# Reading a minibinder interface, one mutant at a time

A tyrosine, surrounded by leucines and a valine on neighboring strands, is the landmark of this site on a DUF4388 domain-containing protein from Gammaproteobacteria. The binder is a helical miniprotein of 63 residues. All structures and binding outcomes here are computed predictions, with no experiment behind them.

Target sequence: MSLESLPLPAIVAQLRKLCQEKHTGNFYLLVNNHLHGRIGIQNGEIVILASAGKHGLDALPSILSIQSGSVVFNESPVSGASPVPLPSTQELLARLDGNNPATTTATAESSAASPNRALSATAKTVLEQTLKEFIGPIASVLCTHHFRTATTLAAAIDALADEIPDPKAAARFHELARKRLD

Starting binder: SDEEEEAIRWFREMVESSLETASPEFRPLVIELRERFKQMSNREERRFLISLFFKIYAIFSSA

Here is the predicted structure of the unmutated complex.
Amino acid sequence: MSLESLPLPAIVAQLRKLCQEKHTGNFYLLVNNHLHGRIGIQNGEIVILASAGKHGLDALPSILSIQSGSVVFNESPVSGASPVPLPSTQELLARLDGNNPATTTATAESSAASPNRALSATAKTVLEQTLKEFIGPIASVLCTHHFRTATTLAAAIDALADEIPDPKAAARFHELARKRLD
Amino acid sequence: SDEEEEAIRWFREMVESSLETASPEFRPLVIELRERFKQMSNREERRFLISLFFKIYAIFSSA
Repeated sequence: MSLESLPLPAIVAQLRKLCQEKHTGNFYLLVNNHLHGRIGIQNGEIVILASAGKHGLDALPSILSIQSGSVVFNESPVSGASPVPLPSTQELLARLDGNNPATTTATAESSAASPNRALSATAKTVLEQTLKEFIGPIASVLCTHHFRTATTLAAAIDALADEIPDPKAAARFHELARKRLD
Repeated sequence: SDEEEEAIRWFREMVESSLETASPEFRPLVIELRERFKQMSNREERRFLISLFFKIYAIFSSA
């Protein structure tokens, strides 16, 4: 489930694993529905840091400021040499870990407030068609993903509304979805 | 801004890479997102579209 928002320590753990396993590719950071940064890895070594328009060690404070975000890793050749040498991968990972407060590993708290019922097949169809009116055919893919994790109608509606970029449109989706499922 | 220009560049690189390797189910979505991006002028809509692409990419990559 690569769309889940993770706390920074979990993001760093995934980065460490990719480095230990000697992957090559681009590790993208998504924060608040924006592409926040990119970490380039070559044969398990961090060779690129980019965030907030900054590069190298200058990008590190922006990455450290992440409270939670999503990770997307693309295995590909890494191009673009850093103009400034980076510290070793071990040092970079230590900086990403060592400046965090002592981590109590947060168990993901599920907030399943379910006032009514399980998400029926009819409700799924209505929600998919409704979301398509706002974001088009991509709605089908997002619905399939969210319906695997949402167990109630209310949770599904909330998750789908979060995929609509305009808050006014998200509110209209929420209203319309509830009306149609009445 | 430099942050925006980089995000657009990373998006374009990922779109081109994805068009070379995408499954039959993913490729039409990549094409649609590329075309929507070309038609957008609003900065916030473009930023959300880029994020949406990466989310869709992650779904198809995670099997």

Binder helices 1 and 3 cover the target's strands around that tyrosine, Y28, while helices 2 and 3 meet a helical patch containing target I138, V141 and L142. Substitutions are always in the binder, and each mutant is compared with the parent sequence, meaning the best design so far.

## 1. Position 33

The first substitution is L to F at position 33, where the helix 2 leucine rests against target I138. It likely makes the binder neither tighter nor looser than the parent sequence, which stays. Phenylalanine reaches the same isoleucine while binder L29 loses target V141, so the extra bulk seems to buy nothing.

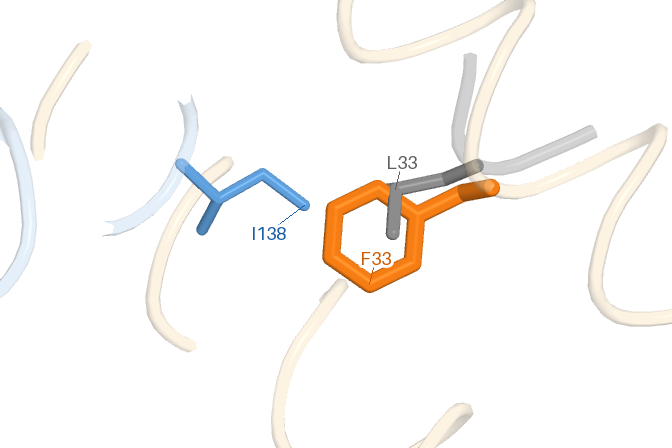
L to F at position 33 beside target I138, with the old side chain gray, the new one orange and target residues blue. Dashes in these pictures mark polar contacts in a single prediction; the text counts only contacts that most of the models share.

## 2. Position 54

Next is F to E at position 54, a helix 3 ring nestled among target Y28, L30, L35 and V72. This likely disfavors complex formation and is not kept. Glutamate hydrogen-bonds to target H34 and the L35 backbone, but the binder shifts and its W10 loses target G37, R38 and A50. A carboxylate is probably a poor match for this greasy patch.

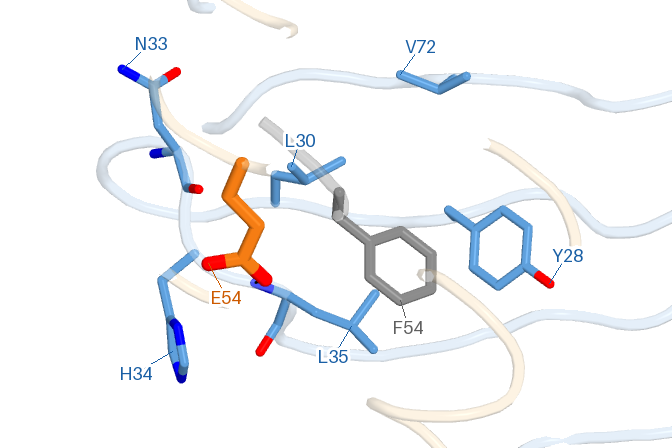
F to E at position 54, with target Y28, L30, H34, L35 and V72.

## 3. Positions 51 and 59

This mutant combines S to L at position 51 with I to L at position 59, both in helix 3. The serine hydrogen-bonds to the target's N33 backbone, and the isoleucine touches target L3, V141 and H145. The mutant is predicted to bind as strongly as the parent sequence, which stays. Binder L51 trades the hydrogen bond for packing around target L30, N33 and H34, while L59 meets target M1 and H145. Gains and losses may cancel.

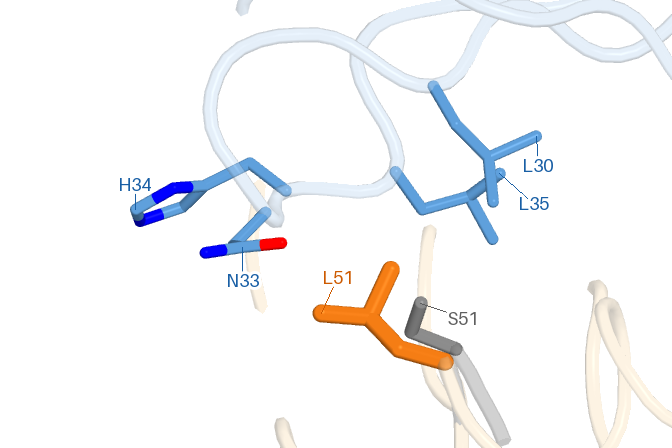
S to L at position 51, with target L30, N33, H34 and L35.

## 4. Position 47

R to G at position 47 removes a helix 3 side chain lying against target H34. Predicted binding is neither tighter nor looser, so the parent sequence stands. Glycine only grazes target N33 and H34, suggesting that the arginine's contact contributes little.

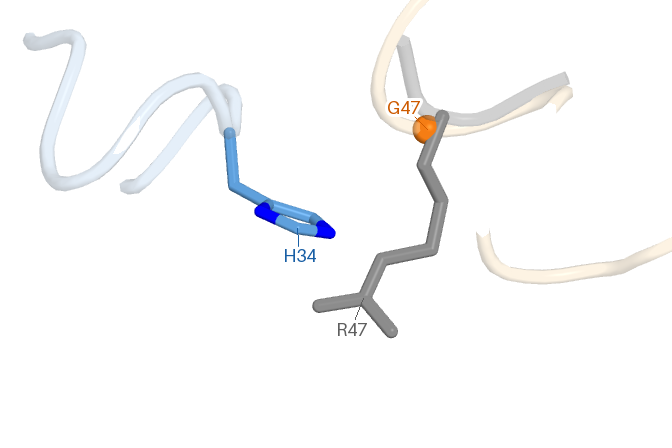
R to G at position 47, beside target H34.

## 5. Positions 50 and 57

Helix 3 takes I to L at position 50 and Y to L at position 57. The isoleucine sits on target L35; the tyrosine covers target V72 and N74 and hydrogen-bonds to the latter. The pair likely disfavors complex formation strongly and is dropped. No reliable bound arrangement emerges, and this mutant alone cannot say which substitution is responsible.

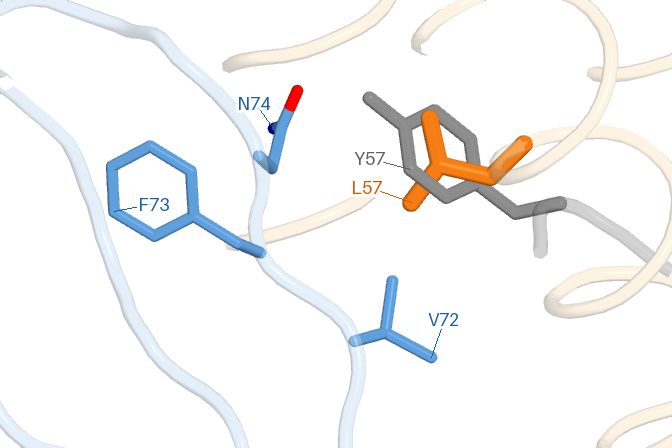
Y to L at position 57, with target V72, F73 and N74.

## 6. Positions 10 and 36

Here W to N at position 10 accompanies R to M at position 36. The helix 1 tryptophan spans target Y28, L35, G37, R38 and A50, and the helix 2 arginine hydrogen-bonds to the target's I135 backbone. The mutant is predicted to bind far less strongly and is discarded. It cannot be placed on the target with confidence. Losing the broad indole ring is a plausible cause, though the effects are not separated.

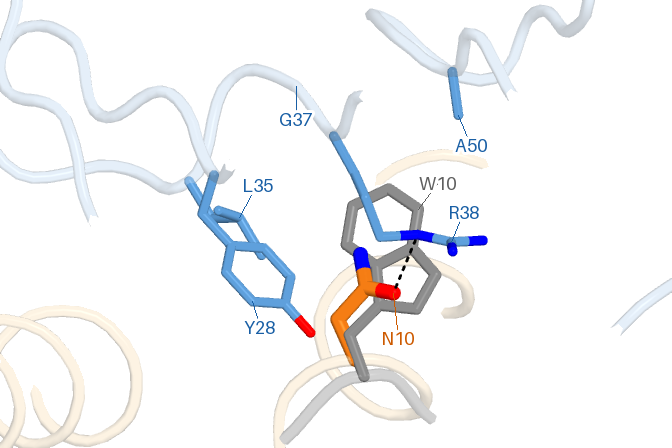
W to N at position 10, with target Y28, L35, G37, R38 and A50.

## 7. Position 50

Now I to L at position 50 is made alone, again at the contact with target L35. It likely makes the binder much looser, and the parent sequence stays. With no trustworthy complex, contacts cannot explain this, though isoleucine's branching near the backbone may be needed for the fit. This substitution could account for mutant 5 by itself, leaving the role of binder Y57 unresolved.

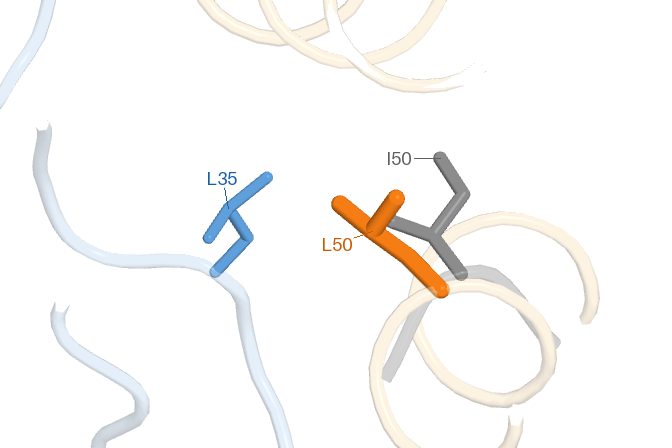
I to L at position 50 beside target L35, with the mutant overlaid on the earlier design's pose.

## 8. Position 10

W to D at position 10 replaces the ring stretching from target Y28 to A50. This likely disfavors complex formation strongly and is not kept. Again, no dependable binding geometry appears. Aspartate, like asparagine, is short and polar, and presumably cannot cover the surface that tryptophan does.

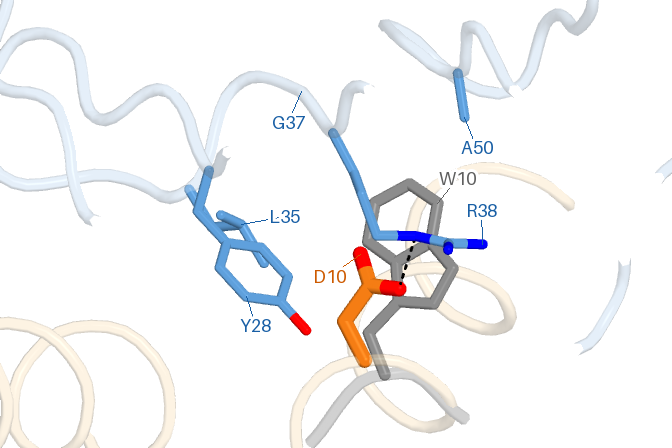
W to D at position 10, with target Y28, L35, G37, R38 and A50.

## 9. Position 29

L to Y at position 29 changes a helix 2 residue touching target V141. The mutant is predicted to bind more strongly and becomes the parent sequence. Tyrosine keeps V141 and adds target I138, so its larger ring probably covers more of this hydrophobic helix face.

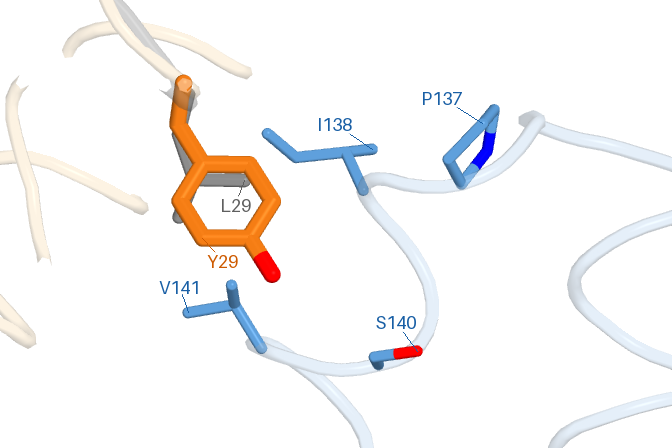
L to Y at position 29, with target P137, I138, S140 and V141.

## 10. Positions 2 and 10

D to Q at position 2, which only brushes target G53, is paired with W to D at position 10, the ring over target Y28, L35, G37, R38 and A50. Together they likely make the binder much looser, and neither is kept. Binder Q2 settles against target G53. Binder D10 retains target Y28 and L35 and forms a salt bridge with R38, but loses G37 and A50. Given mutant 8, the missing ring is the likelier cause.

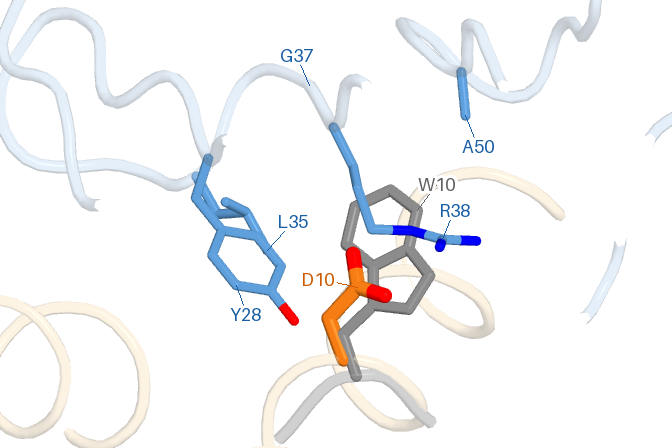
W to D at position 10, with target Y28, L35, G37, R38 and A50.

## 11. Position 48

F to R at position 48 alters a helix 3 residue currently lying against target I135 and P165. It likely favors complex formation, and this mutant becomes the parent sequence. Arginine still leans on P165 and now hydrogen-bonds to the backbone of target D162, I164 and P165. Its guanidinium group probably suits this acidic stretch, donating to backbone carbonyls as phenylalanine cannot.

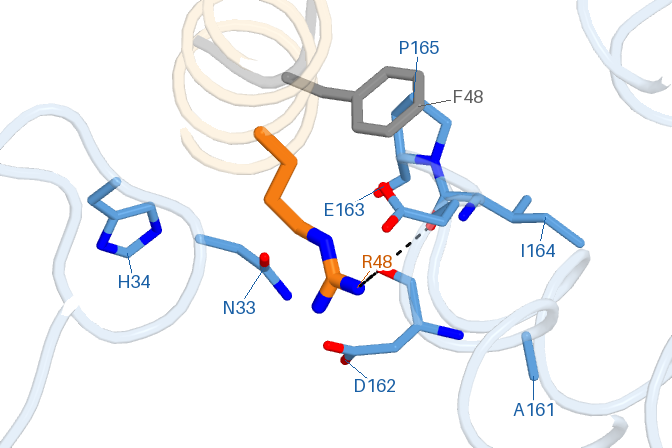
F to R at position 48, with target D162, E163, I164 and P165.

## 12. Positions 6 and 36

This mutant has E to D at position 6 and R to M at position 36. The helix 1 glutamate packs against and hydrogen-bonds to target H55; the arginine by now barely reaches target I135 and P165. Binding is predicted to be stronger, so both substitutions enter the parent sequence. Binder D6 keeps the hydrogen bond, M36 skims target I138, and binder D2 gains contact with target G53. These small changes do not clearly explain the gain, and neither substitution can take sole credit.

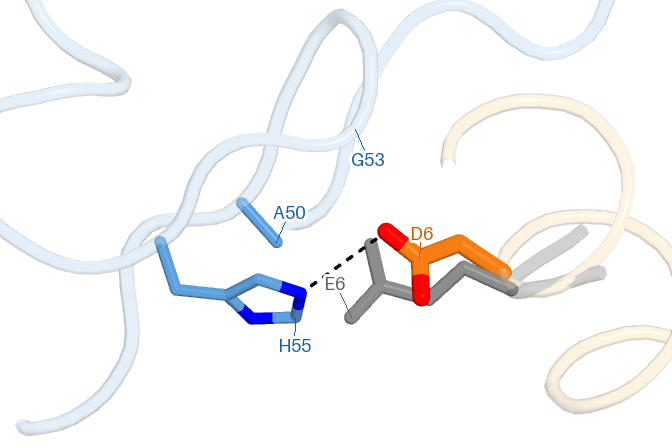
E to D at position 6, with target A50, G53 and H55.

## 13. Position 52

L to V at position 52 shortens a helix 3 side chain resting on target L142. It likely leaves the binder neither tighter nor looser and is not adopted. Valine makes only glancing contact with target I138, L142 and E163, so a smaller hydrophobic residue appears adequate.

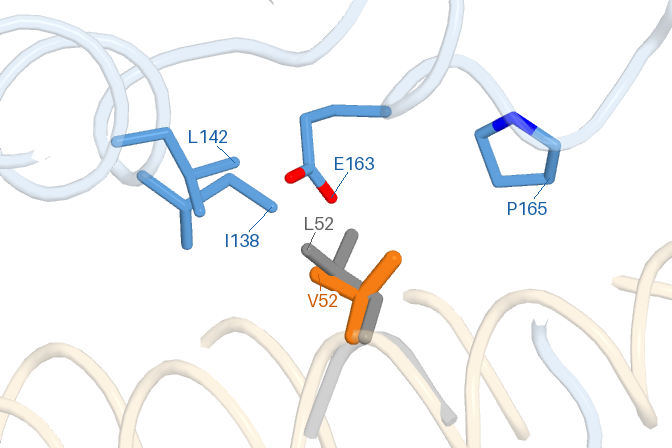
L to V at position 52, with target I138, L142, E163 and P165.

## 14. Position 10

W to D at position 10 returns in the current parent sequence, where tryptophan still covers target Y28, L35, G37, R38 and A50. It likely disfavors complex formation and is dropped. Aspartate touches Y28 and L35 and pairs with R38, while binder R48 loses its salt bridge to target D162. The drop is smaller than before, but an ion pair still seems no replacement for the ring.

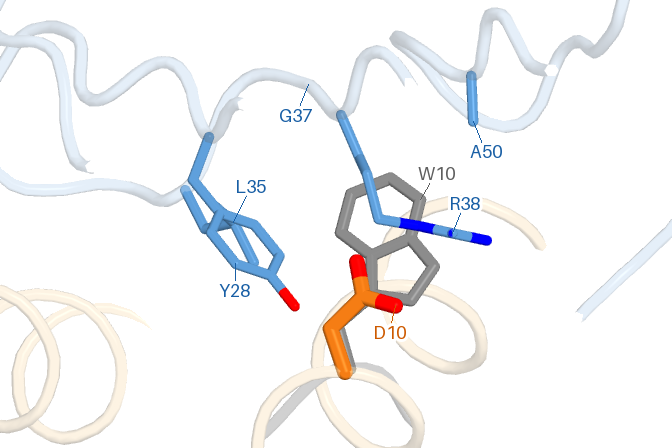
W to D at position 10, with target Y28, L35, G37, R38 and A50.

## 15. Position 55

K to F at position 55 replaces a helix 3 lysine that touches target L3, hydrogen-bonds to N33 and forms a salt bridge with E163. The mutant is predicted to bind less strongly, so lysine stays. Phenylalanine contacts target S2, L3, L142 and H145, but both polar links vanish, as does binder R48's salt bridge to target D162. The added packing probably cannot repay those losses.

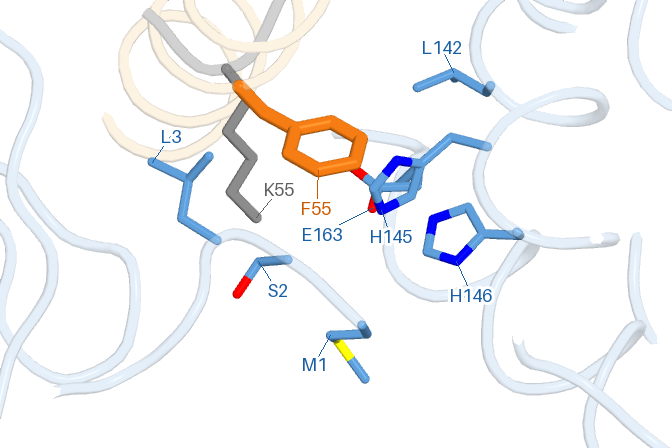
K to F at position 55, with target S2, L3, L142, H145 and E163.

## 16. Position 7

A to I at position 7 enlarges a helix 1 residue beside target L35. It likely makes the binder looser and is not kept. Isoleucine finds no new partner, while binder R47, R48 and S51 lose interactions with target H34, D162 and N33, respectively. The bulk may nudge helix 3 out of place.

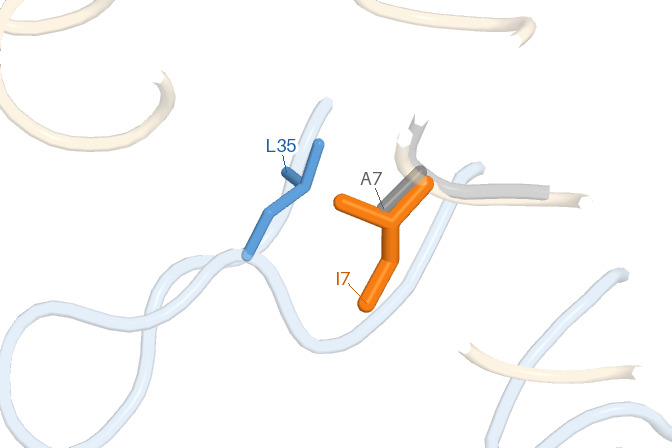
A to I at position 7, beside target L35.

## 17. Position 9

R to D at position 9 reverses a helix 1 charge that only just reaches target H55. This likely leaves complex formation unaffected, and the parent sequence stands. Aspartate has no consistent target contact, as expected for a peripheral position.

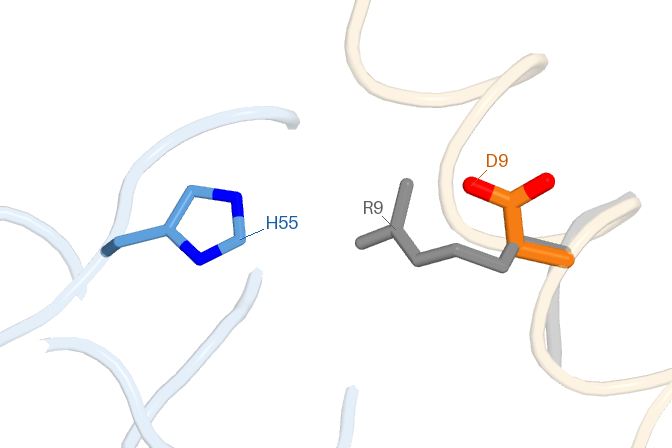
R to D at position 9, near target H55.

## 18. Positions 45 and 52

E to P at position 45 comes with L to S at position 52, both in helix 3. The glutamate lies against the like-charged target D166, and the leucine against target L142. The mutant is predicted to bind less strongly and is dropped. Binder P45 meets target P165 and S52 hydrogen-bonds to target E163, but binder R48 loses its salt bridge and backbone hydrogen bonds at target D162 and P165. Proline may distort the helix, or serine may be too polar; the pair cannot distinguish these.

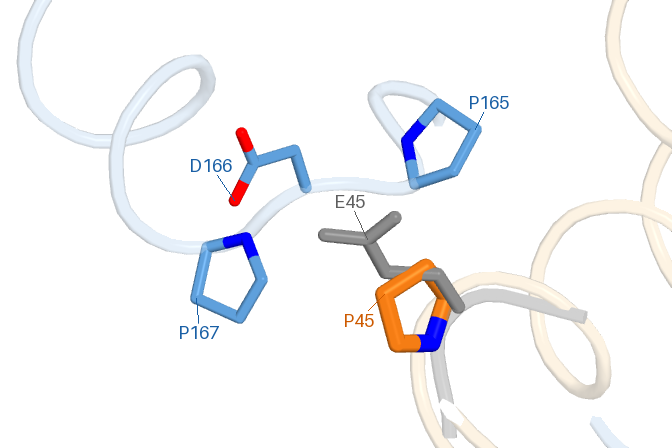
E to P at position 45, with target P165, D166 and P167.

## What this target wants from a binder

The best design is mutant 12, carrying D6, Y29, M36 and R48. Its interface is modelled with confidence, and it is predicted to bind far better than the starting binder.

Final binder: SDEEEDAIRWFREMVESSLETASPEFRPYVIELREMFKQMSNREERRRLISLFFKIYAIFSSA

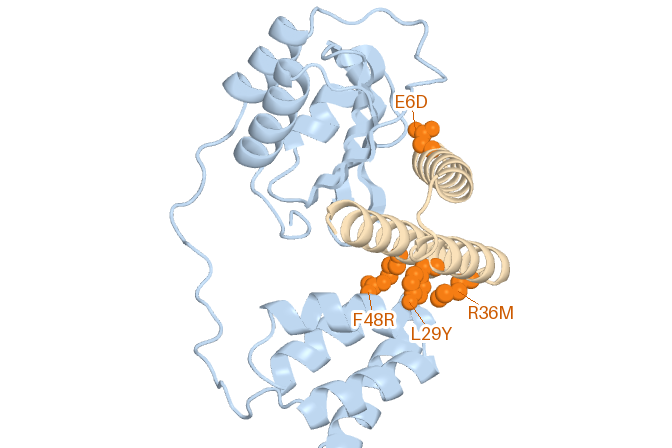
The final complex, with the target pale blue, the binder pale orange and side chains that differ from the start as orange spheres.

Over the target's strands, the predictions favor large aromatics at binder positions 10 and 54, flanking target Y28 and L35, with isoleucine at 50 and a small alanine at 7. On the target's helical patch, they favor tyrosine at binder position 29, while 33 accepts leucine or phenylalanine and 52 accepts leucine or valine.

Near target D162 to P165, they favor positive hydrogen-bond donors: binder R48 for the backbone and D162, and binder K55 for E163 and N33. Binder D6 and M36 are supported only as a pair, and positions 9 and 47 look tolerant.

The predictions argue against short polar residues at binder position 10, an acid at 54, extra bulk at 7, an aromatic at 55, and proline at 45 combined with serine at 52. Even the seemingly conservative leucine at position 50 is strongly disfavored.